# Fitting a minibinder to the helices of serine–tRNA ligase

The surface covered by this binder was a long, helical stretch of a bacterial serine–tRNA ligase. Greasy phenylalanine, leucine, valine and isoleucine side chains lay along it, interspersed with lysines, arginines and glutamates. A 68-residue minibinder laid two helices against it.

Target sequence: MSATQVKFELLEKKLRKAVEVFKQAQAEKRALERELERSKAEYKQGSKGSAALEKELQALRREREEVRSRIAKLVEQIELLTKPDSAG

Starting binder: MLSSADKKKMKKLKVFEEIIKEVRAVSGVSKEKKRKMLEEMLKVLKAEYERYEKVDKKEEKGEKKEKN

In silico complex, binder last:
């Protein structure tokens, strides 16, 4: 077995574990997001316009946009790496 | 709490990025093997991207409903 194939197999195991960890974190985040949506709905209904809470929500939106942008970049890099026939 | 969850996701995306760079650097492995290895990661990333897009569209429509 060549050194290159051993390195690739280790990398495959590392990748599978990273994907599993990511999926687990998504499930936990989804549960937290559902709780947040309930709290947000109650807050809008029960109390008016806290400036501090709105600032926190805007910061979360900025972080969410940053995460989304990075995901798009990774997707593009994987697609370019794995496409054999495109312009380029 | 909420900021903490997004920070943890950014860390995991950095791990993904490092793995992608290592896969690209590995020589002697076919593009088909690299694609198959990264296929599950790609599916998870695309699903997460679509989820974020849907959240942004809902917030945009919600703001318009509120103002109208």
């Amino acid at each position: 077995m060549s050194a290159t194939q051993v390195k690739f197999e280790l990398l495959e195991k590392k990748l599978r574990k990273a994907v599993e960890v990511f999926k687990q974190a998504q499930a936990e985040k989804r549960a937290l997001e559902r709780e947040l949506e309930r709290s947000k709905a109650e807050y809008k209904q029960g109390s008016k316009g806290s400036a501090a809470l709105e600032k926190e929500l805007q910061a979360l939106r900025r972080e969410r946009e940053e995460v989304r942008s990075r995901i798009a970049k990774l997707v593009e890099q994987i697609e370019l790496l794995t496409k054999p026939d495109s312009a380029g | 709490m909420l900021s903490s969850a997004d920070k943890k996701k950014m860390k995991k995306l950095k791990v993904f990025e490092e793995i992608i760079k290592e896969v690209r650097a590995v020589s002697g492995v076919s593009k088909e093997k690299k694609r198959k290895m990264l296929e599950e990661m790609l599916k998870v990333l695309k699903a997460e991207y679509e989820r974020y897009e849907k959240v942004d569209k809902k917030e945009e429509k919600g703001e318009k409903k509120e103002k109208n």

The structures were computed rather than measured, so every binding effect below is a prediction. A script chose the mutations, and each candidate was built on and compared with the best design so far, called the baseline.

## 1. Position 53

With lysine in place of Glu53, predicted binding was essentially unaffected. Both side chains, on the binder's second helix, only grazed the target's Arg68, which may explain why reversing the charge mattered so little. The baseline stood.

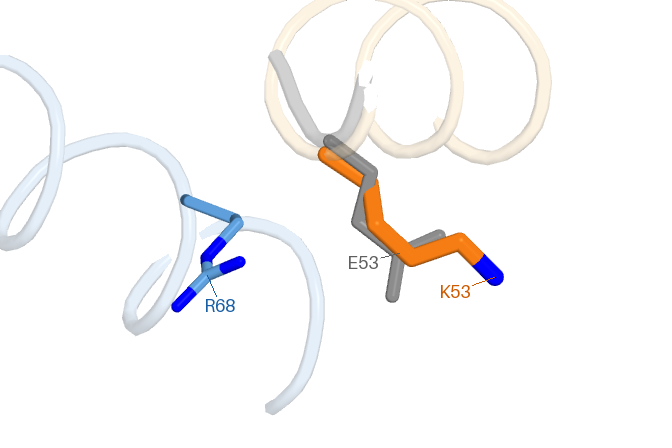
Lysine in place of Glu53 near Arg68, with the old side chain gray, the new one orange and the target blue. Each close-up shows one of several predicted models, with close polar atoms joined by dashes; the text follows the consensus of the predictions, so the two can differ.

## 2. Position 48

Next came glycine in place of Glu48; relative to the baseline, predicted binding deteriorated. The glutamate had reached from the second helix to the target's Phe22 and Ile71 and hydrogen-bonded to its Gln26. Glycine kept only a faint touch with Gln26. It probably cost both packing and polar contact, and may have loosened the helix too. Glu48 stayed.

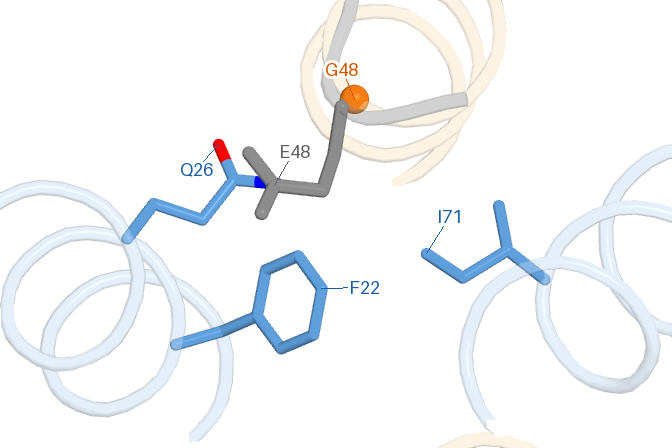
Glycine in place of Glu48, with the target's Phe22, Gln26 and Ile71.

## 3. Position 56

Carrying tyrosine in place of Asp56, the binder was expected to attach about as firmly as before. The second-helix aspartate had formed a salt bridge with the target's Arg68. Tyrosine leaned against that arginine instead, while the binder's Glu53 took over the charge pairing, perhaps compensating. The mutation was not kept.

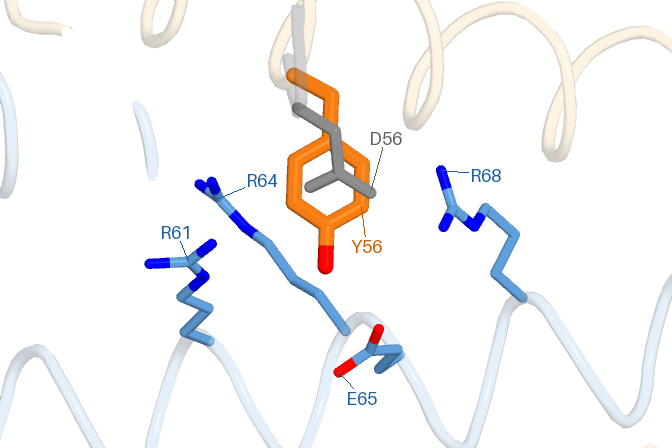
Tyrosine in place of Asp56, with the target's Arg61, Arg64, Glu65 and Arg68.

## 4. Positions 22, 34 and 63

This candidate had arginine in place of Glu22, glutamate in place of Lys34 and alanine in place of Glu63. Taken together, they were predicted to bind far less tightly than the baseline, and were discarded.

No reliable bound arrangement emerged, so the new contacts were unknown. Previously, the binder's Glu22 had touched the target's Leu11 and paired with its Lys14. The binder's Lys34 had skimmed the target's Phe8 and Thr82, and its own Glu63 had no lasting partner. Arginine facing Lys14 could have been repulsive, but no mutation could be singled out.

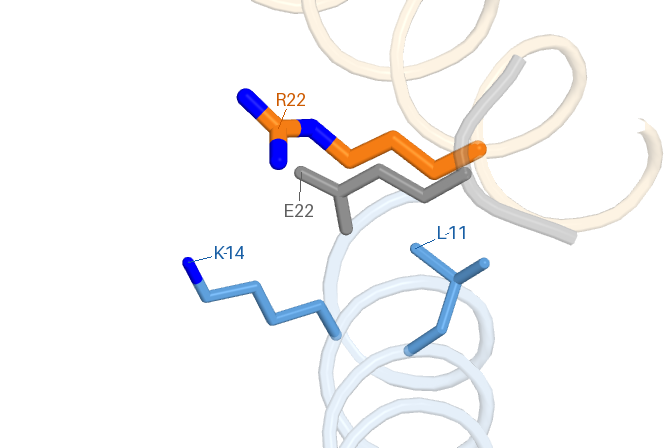
The site of arginine in place of Glu22, with the target's Leu11 and Lys14.

## 5. Positions 9, 12, 42 and 44

With serine in place of Lys9, phenylalanine in place of Lys12, arginine in place of Leu42 and aspartate in place of Val44, predicted binding suffered.

On the first helix, Ser9 traded contact with the target's Phe22 and Val67 for a hydrogen bond to Gln26. Phe12 met the target's Ala18 and Val21 but left Phe22 and Ala25. On the second, Arg42 kept the target's Ile78 but lost Val75, while Asp44 left Phe22 for Val19 and paired with Lys23. Putting charges on this greasy face plausibly hurt, though the effects were inseparable. None was kept.

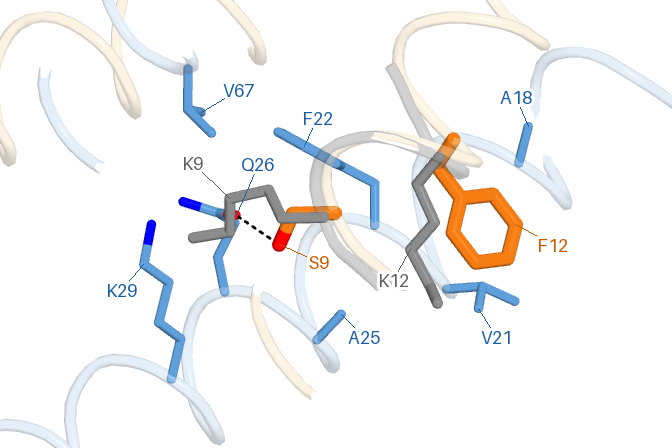
Serine in place of Lys9 and phenylalanine in place of Lys12, near target residues including Val21, Phe22 and Gln26.

## 6. Position 14

For tyrosine in place of the binder's Lys14, modelled binding remained level with the baseline. Either residue merely brushed the target's Arg70 from the first helix, so the ring apparently had little to rest against. Lysine stayed.

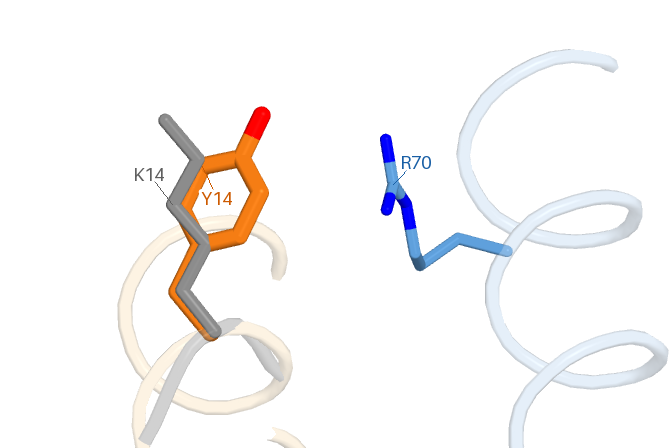
Tyrosine in place of the binder's Lys14, beside the target's Arg70.

## 7. Position 37

Carrying tyrosine in place of Met37, the binder was predicted to attach less firmly. The second-helix methionine had nestled among the target's Phe8, Leu11, Glu12 and Leu15. Tyrosine touched Leu11 and Glu12 and hydrogen-bonded to their backbone, but lost Phe8 and Leu15. A flexible, nonpolar chain seemed to fit better than a rigid ring, and Met37 was retained.

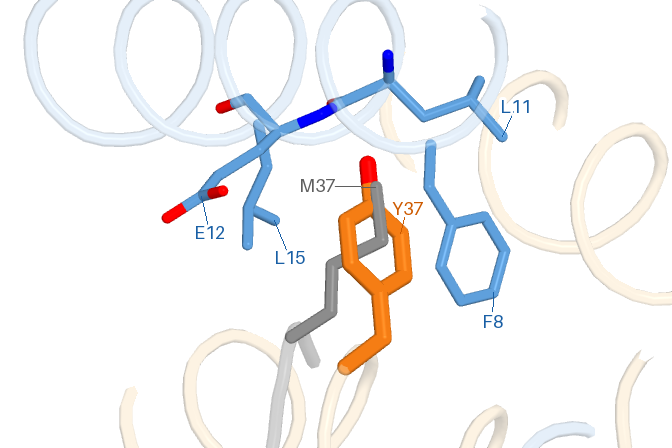
Tyrosine in place of Met37, among the target's Phe8, Leu11, Glu12 and Leu15.

## 8. Positions 12, 20 and 65

A candidate with alanine in place of Lys12, alanine in place of Ile20 and proline in place of Lys65 was expected to bind more tightly. It became the baseline.

Lys12 had lain across the target's Val21, Phe22 and Ala25; alanine kept just Phe22. Ile20 had contacted the target's Leu74 and Ile78, whereas alanine hardly reached Ile78 and Leu81. Tail position 65 stayed clear of the target. Meanwhile, the binder's Lys9 gained the target's Ala25 and Gln26, and its Val15 met the target's Lys14. Smaller side chains may have let the first helix settle differently, but no single mutation could claim the gain.

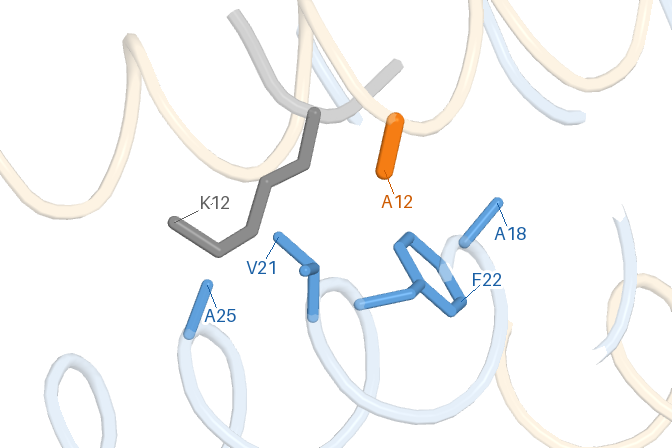
Alanine in place of Lys12, with the target's Ala18, Val21, Phe22 and Ala25.

## 9. Position 33

With arginine in place of Lys33, computed binding hardly moved. Arginine preserved this second-helix position's contact with the target's Phe8 and added a salt bridge to Glu12. Such exposed pairs compete with water, which may be why it brought no clear benefit. The baseline was unchanged.

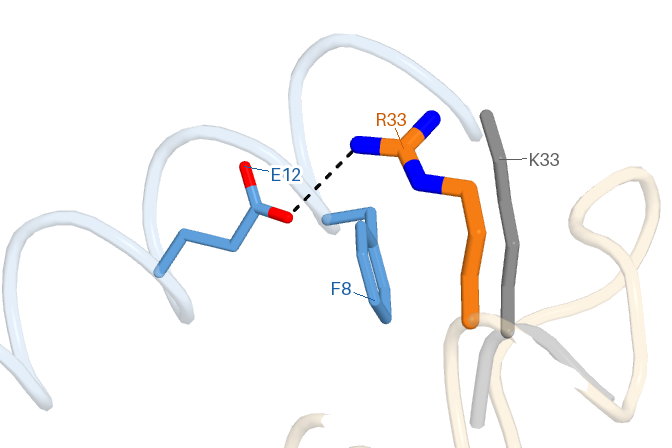
Arginine in place of Lys33, with the target's Phe8 and Glu12.

## 10. Positions 9, 23, 33 and 67

Here the mutations were serine in place of Lys9, alanine in place of Val23, arginine in place of Lys33 and proline in place of Lys67; relative to the baseline, predicted binding improved. All four were carried forward.

Ser9 gave up the target's Ala25 and Val67, kept Phe22 and hydrogen-bonded to Gln26. Ala23 drew back from the target's Phe8 and Leu11, while the binder's Val26 and Lys34 gained contact with Phe8. Arg33 again paired with the target's Glu12, and tail position 67 had no steady partner. Since Arg33 alone had been neutral and Ser9 had appeared in a losing candidate, the credit belonged to the combination.

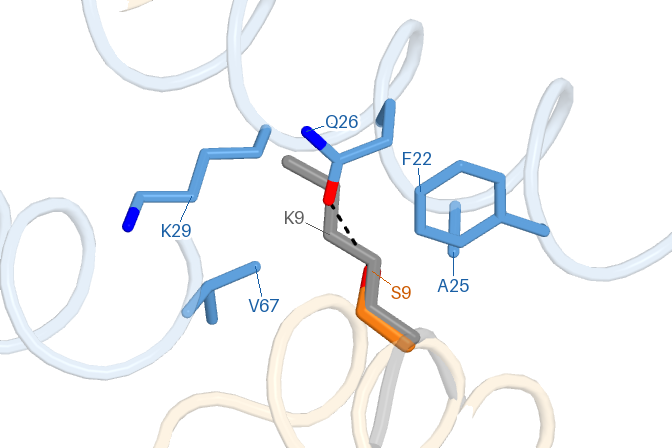
Serine in place of Lys9, with the target's Phe22, Ala25, Gln26, Lys29 and Val67.

## 11. Position 6

Carrying threonine in place of Asp6, the binder was expected to hold on more firmly. Early in the first helix, aspartate had formed a salt bridge with the target's Lys29 but also sat near its negatively charged Glu63. Threonine hydrogen-bonded to both. A neutral hydroxyl probably suited this spot between opposite charges because it could engage each without repulsion. Thr6 joined the baseline.

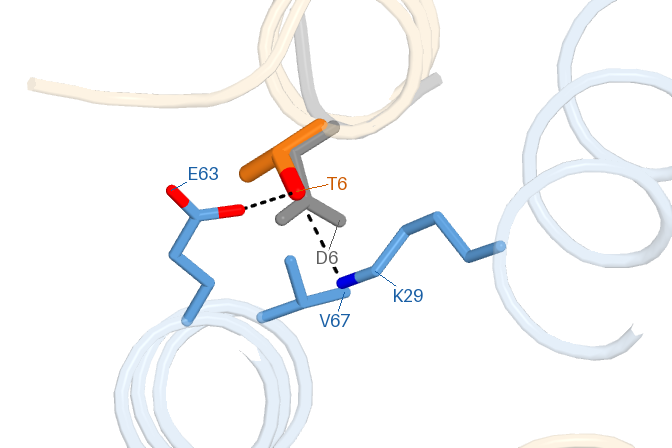
Threonine in place of Asp6, with the target's Lys29, Glu63 and Val67.

## 12. Position 52

Taken alone, leucine in place of Tyr52 was predicted to bind more tightly than the baseline, and it was adopted. Leucine gave up tyrosine's hydrogen bond to the target's Gln26 but still rested against Arg64 and Arg68. Nearby, the binder's Asp56 gained a salt bridge to Arg64 and closer contact with Arg68, and its Glu59 settled against the target's Arg61. The smaller residue may have let this end of the second helix engage the arginines more fully.

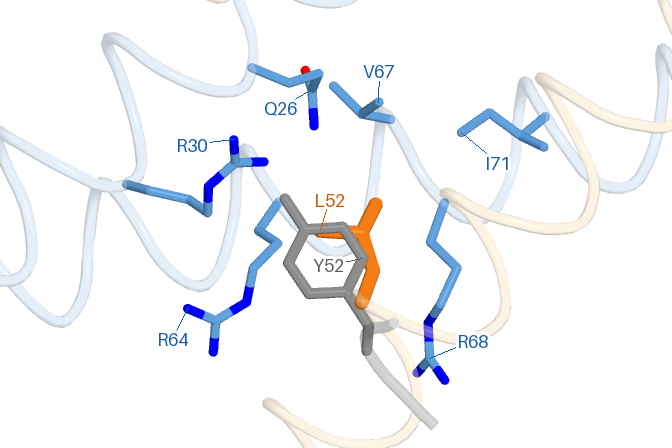
Leucine in place of Tyr52, with target residues including Gln26, Arg64 and Arg68.

## 13. Position 66

With proline in place of the binder's Glu66, predicted binding was about the same. Neither residue made lasting contact with the target from this baseline's tail, so there was presumably little to gain or lose. Glutamate remained.

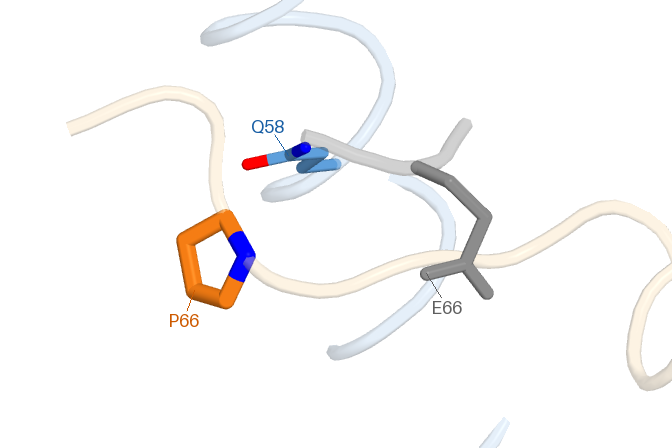
Proline in place of the binder's Glu66 near the target's Gln58, with the old binder laid onto the new pose.

## 14. Positions 20, 38, 44 and 52

This candidate put leucine in place of Ala20, tyrosine in place of Leu38, isoleucine in place of Val44 and tyrosine in place of Leu52; modelled binding deteriorated, and the baseline held.

Leu20 made fuller contact with the target's Ile78 and Leu81. Tyr38 kept the target's Leu81 and Thr82 but lost Ile78, and Ile44 touched the target's Val19 and Phe22 as valine had. Tyr52 regained its hydrogen bond to the target's Gln26 and added Val67 and Ile71, but the binder's Asp56 lost its bridge to Arg64. That echoed candidate 12, although any of the enlarged side chains could have contributed.

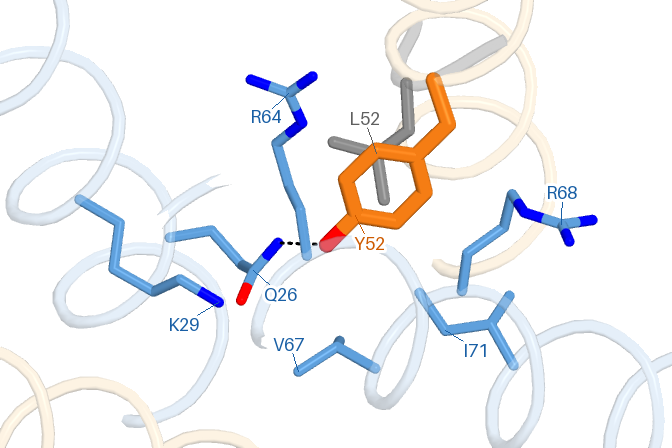
Tyrosine in place of Leu52, with target residues including Gln26, Arg64, Val67, Arg68 and Ile71.

## 15. Position 16

Carrying leucine in place of Phe16, the binder was predicted to attach with roughly equal firmness. From the first helix, phenylalanine had spanned the target's Leu15, Ala18, Val19, Phe22 and Leu74, while leucine retained only Ala18. The contacts did not explain this tolerance. Phe16 stayed.

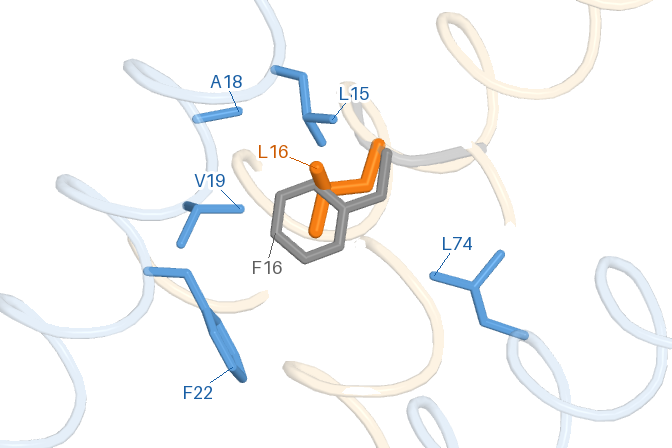
Leucine in place of Phe16, with the target's Leu15, Ala18, Val19, Phe22 and Leu74.

## 16. Position 68

On its own, aspartate in place of Asn68 was expected to bind about as tightly as the baseline. The tip of the binder's tail had no steady target contact either way, so the new charge apparently went unnoticed. It was not kept.

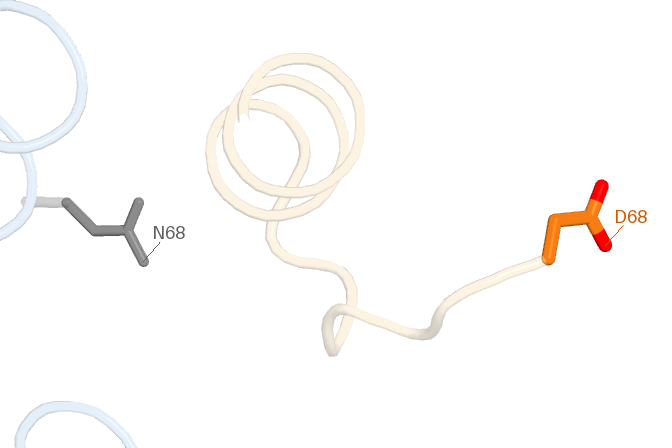
Aspartate in place of Asn68, with the old binder laid onto the new pose and no target residue close enough to draw.

## 17. Position 46

With glycine in place of Lys46, predicted binding was largely unaffected. The second-helix lysine had touched the target's Val75 and paired with its Glu79; glycine did neither. Those contacts seemed dispensable, perhaps because the binder's Leu42 and Leu45 also covered Val75. Lysine remained.

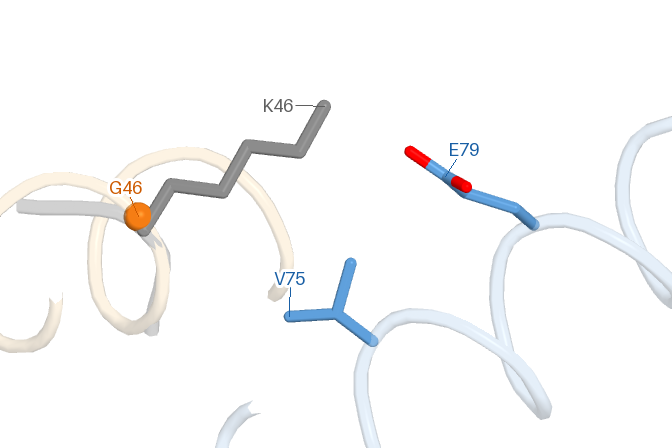
Glycine in place of Lys46, with the target's Val75 and Glu79.

## What this target wants

The best design was candidate 12, which combined its leucine with the mutations from candidates 8, 10 and 11. Its interface was modelled confidently, and its predicted binding was far better than the starting binder's.

Final binder: MLSSATKKSMKALKVFEEIAKEARAVSGVSKERKRKMLEEMLKVLKAEYERLEKVDKKEEKGEKPEPN

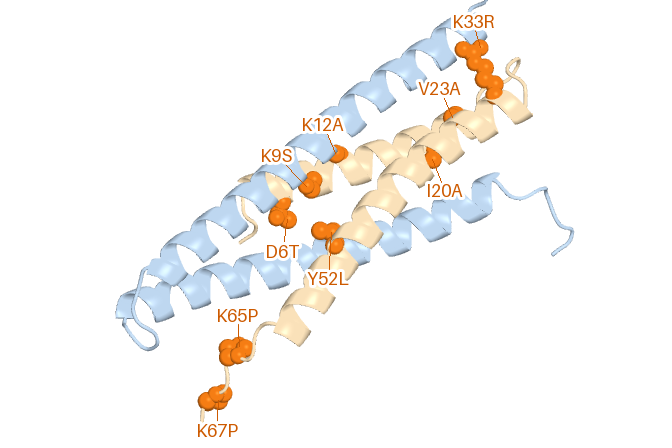
The whole final complex, with the target pale blue, the binder pale orange and side chains that differ from the start as orange spheres.

The predictions favored a nonpolar core. The binder's Leu13, Phe16, Met37, Leu38, Met41, Leu42, Val44 and Leu45 covered the target's greasy strip, including Phe8, Leu15, Phe22, Ile71, Leu74, Val75 and Ile78. Not all were tested, and position 16 tolerated leucine. Small residues at binder positions 9, 12, 20 and 23 were favored only within combinations.

Around that core, the models preferred a neutral hydroxyl at binder position 6, between the target's Lys29 and Glu63, and glutamate over glycine at 48, reaching the target's Phe22 and Gln26. They favored leucine at 52, with the binder's acidic Asp56 and Glu59 facing the target's arginines. Single changes in the tail or to peripheral salt bridges mattered little.

The predictions argued against tyrosine at 37 or 52 and against stripping the side chain from 48. More tentatively, since these came in groups, they discouraged charges at 42 and 44 and a positive residue at 22 facing the target's Lys14.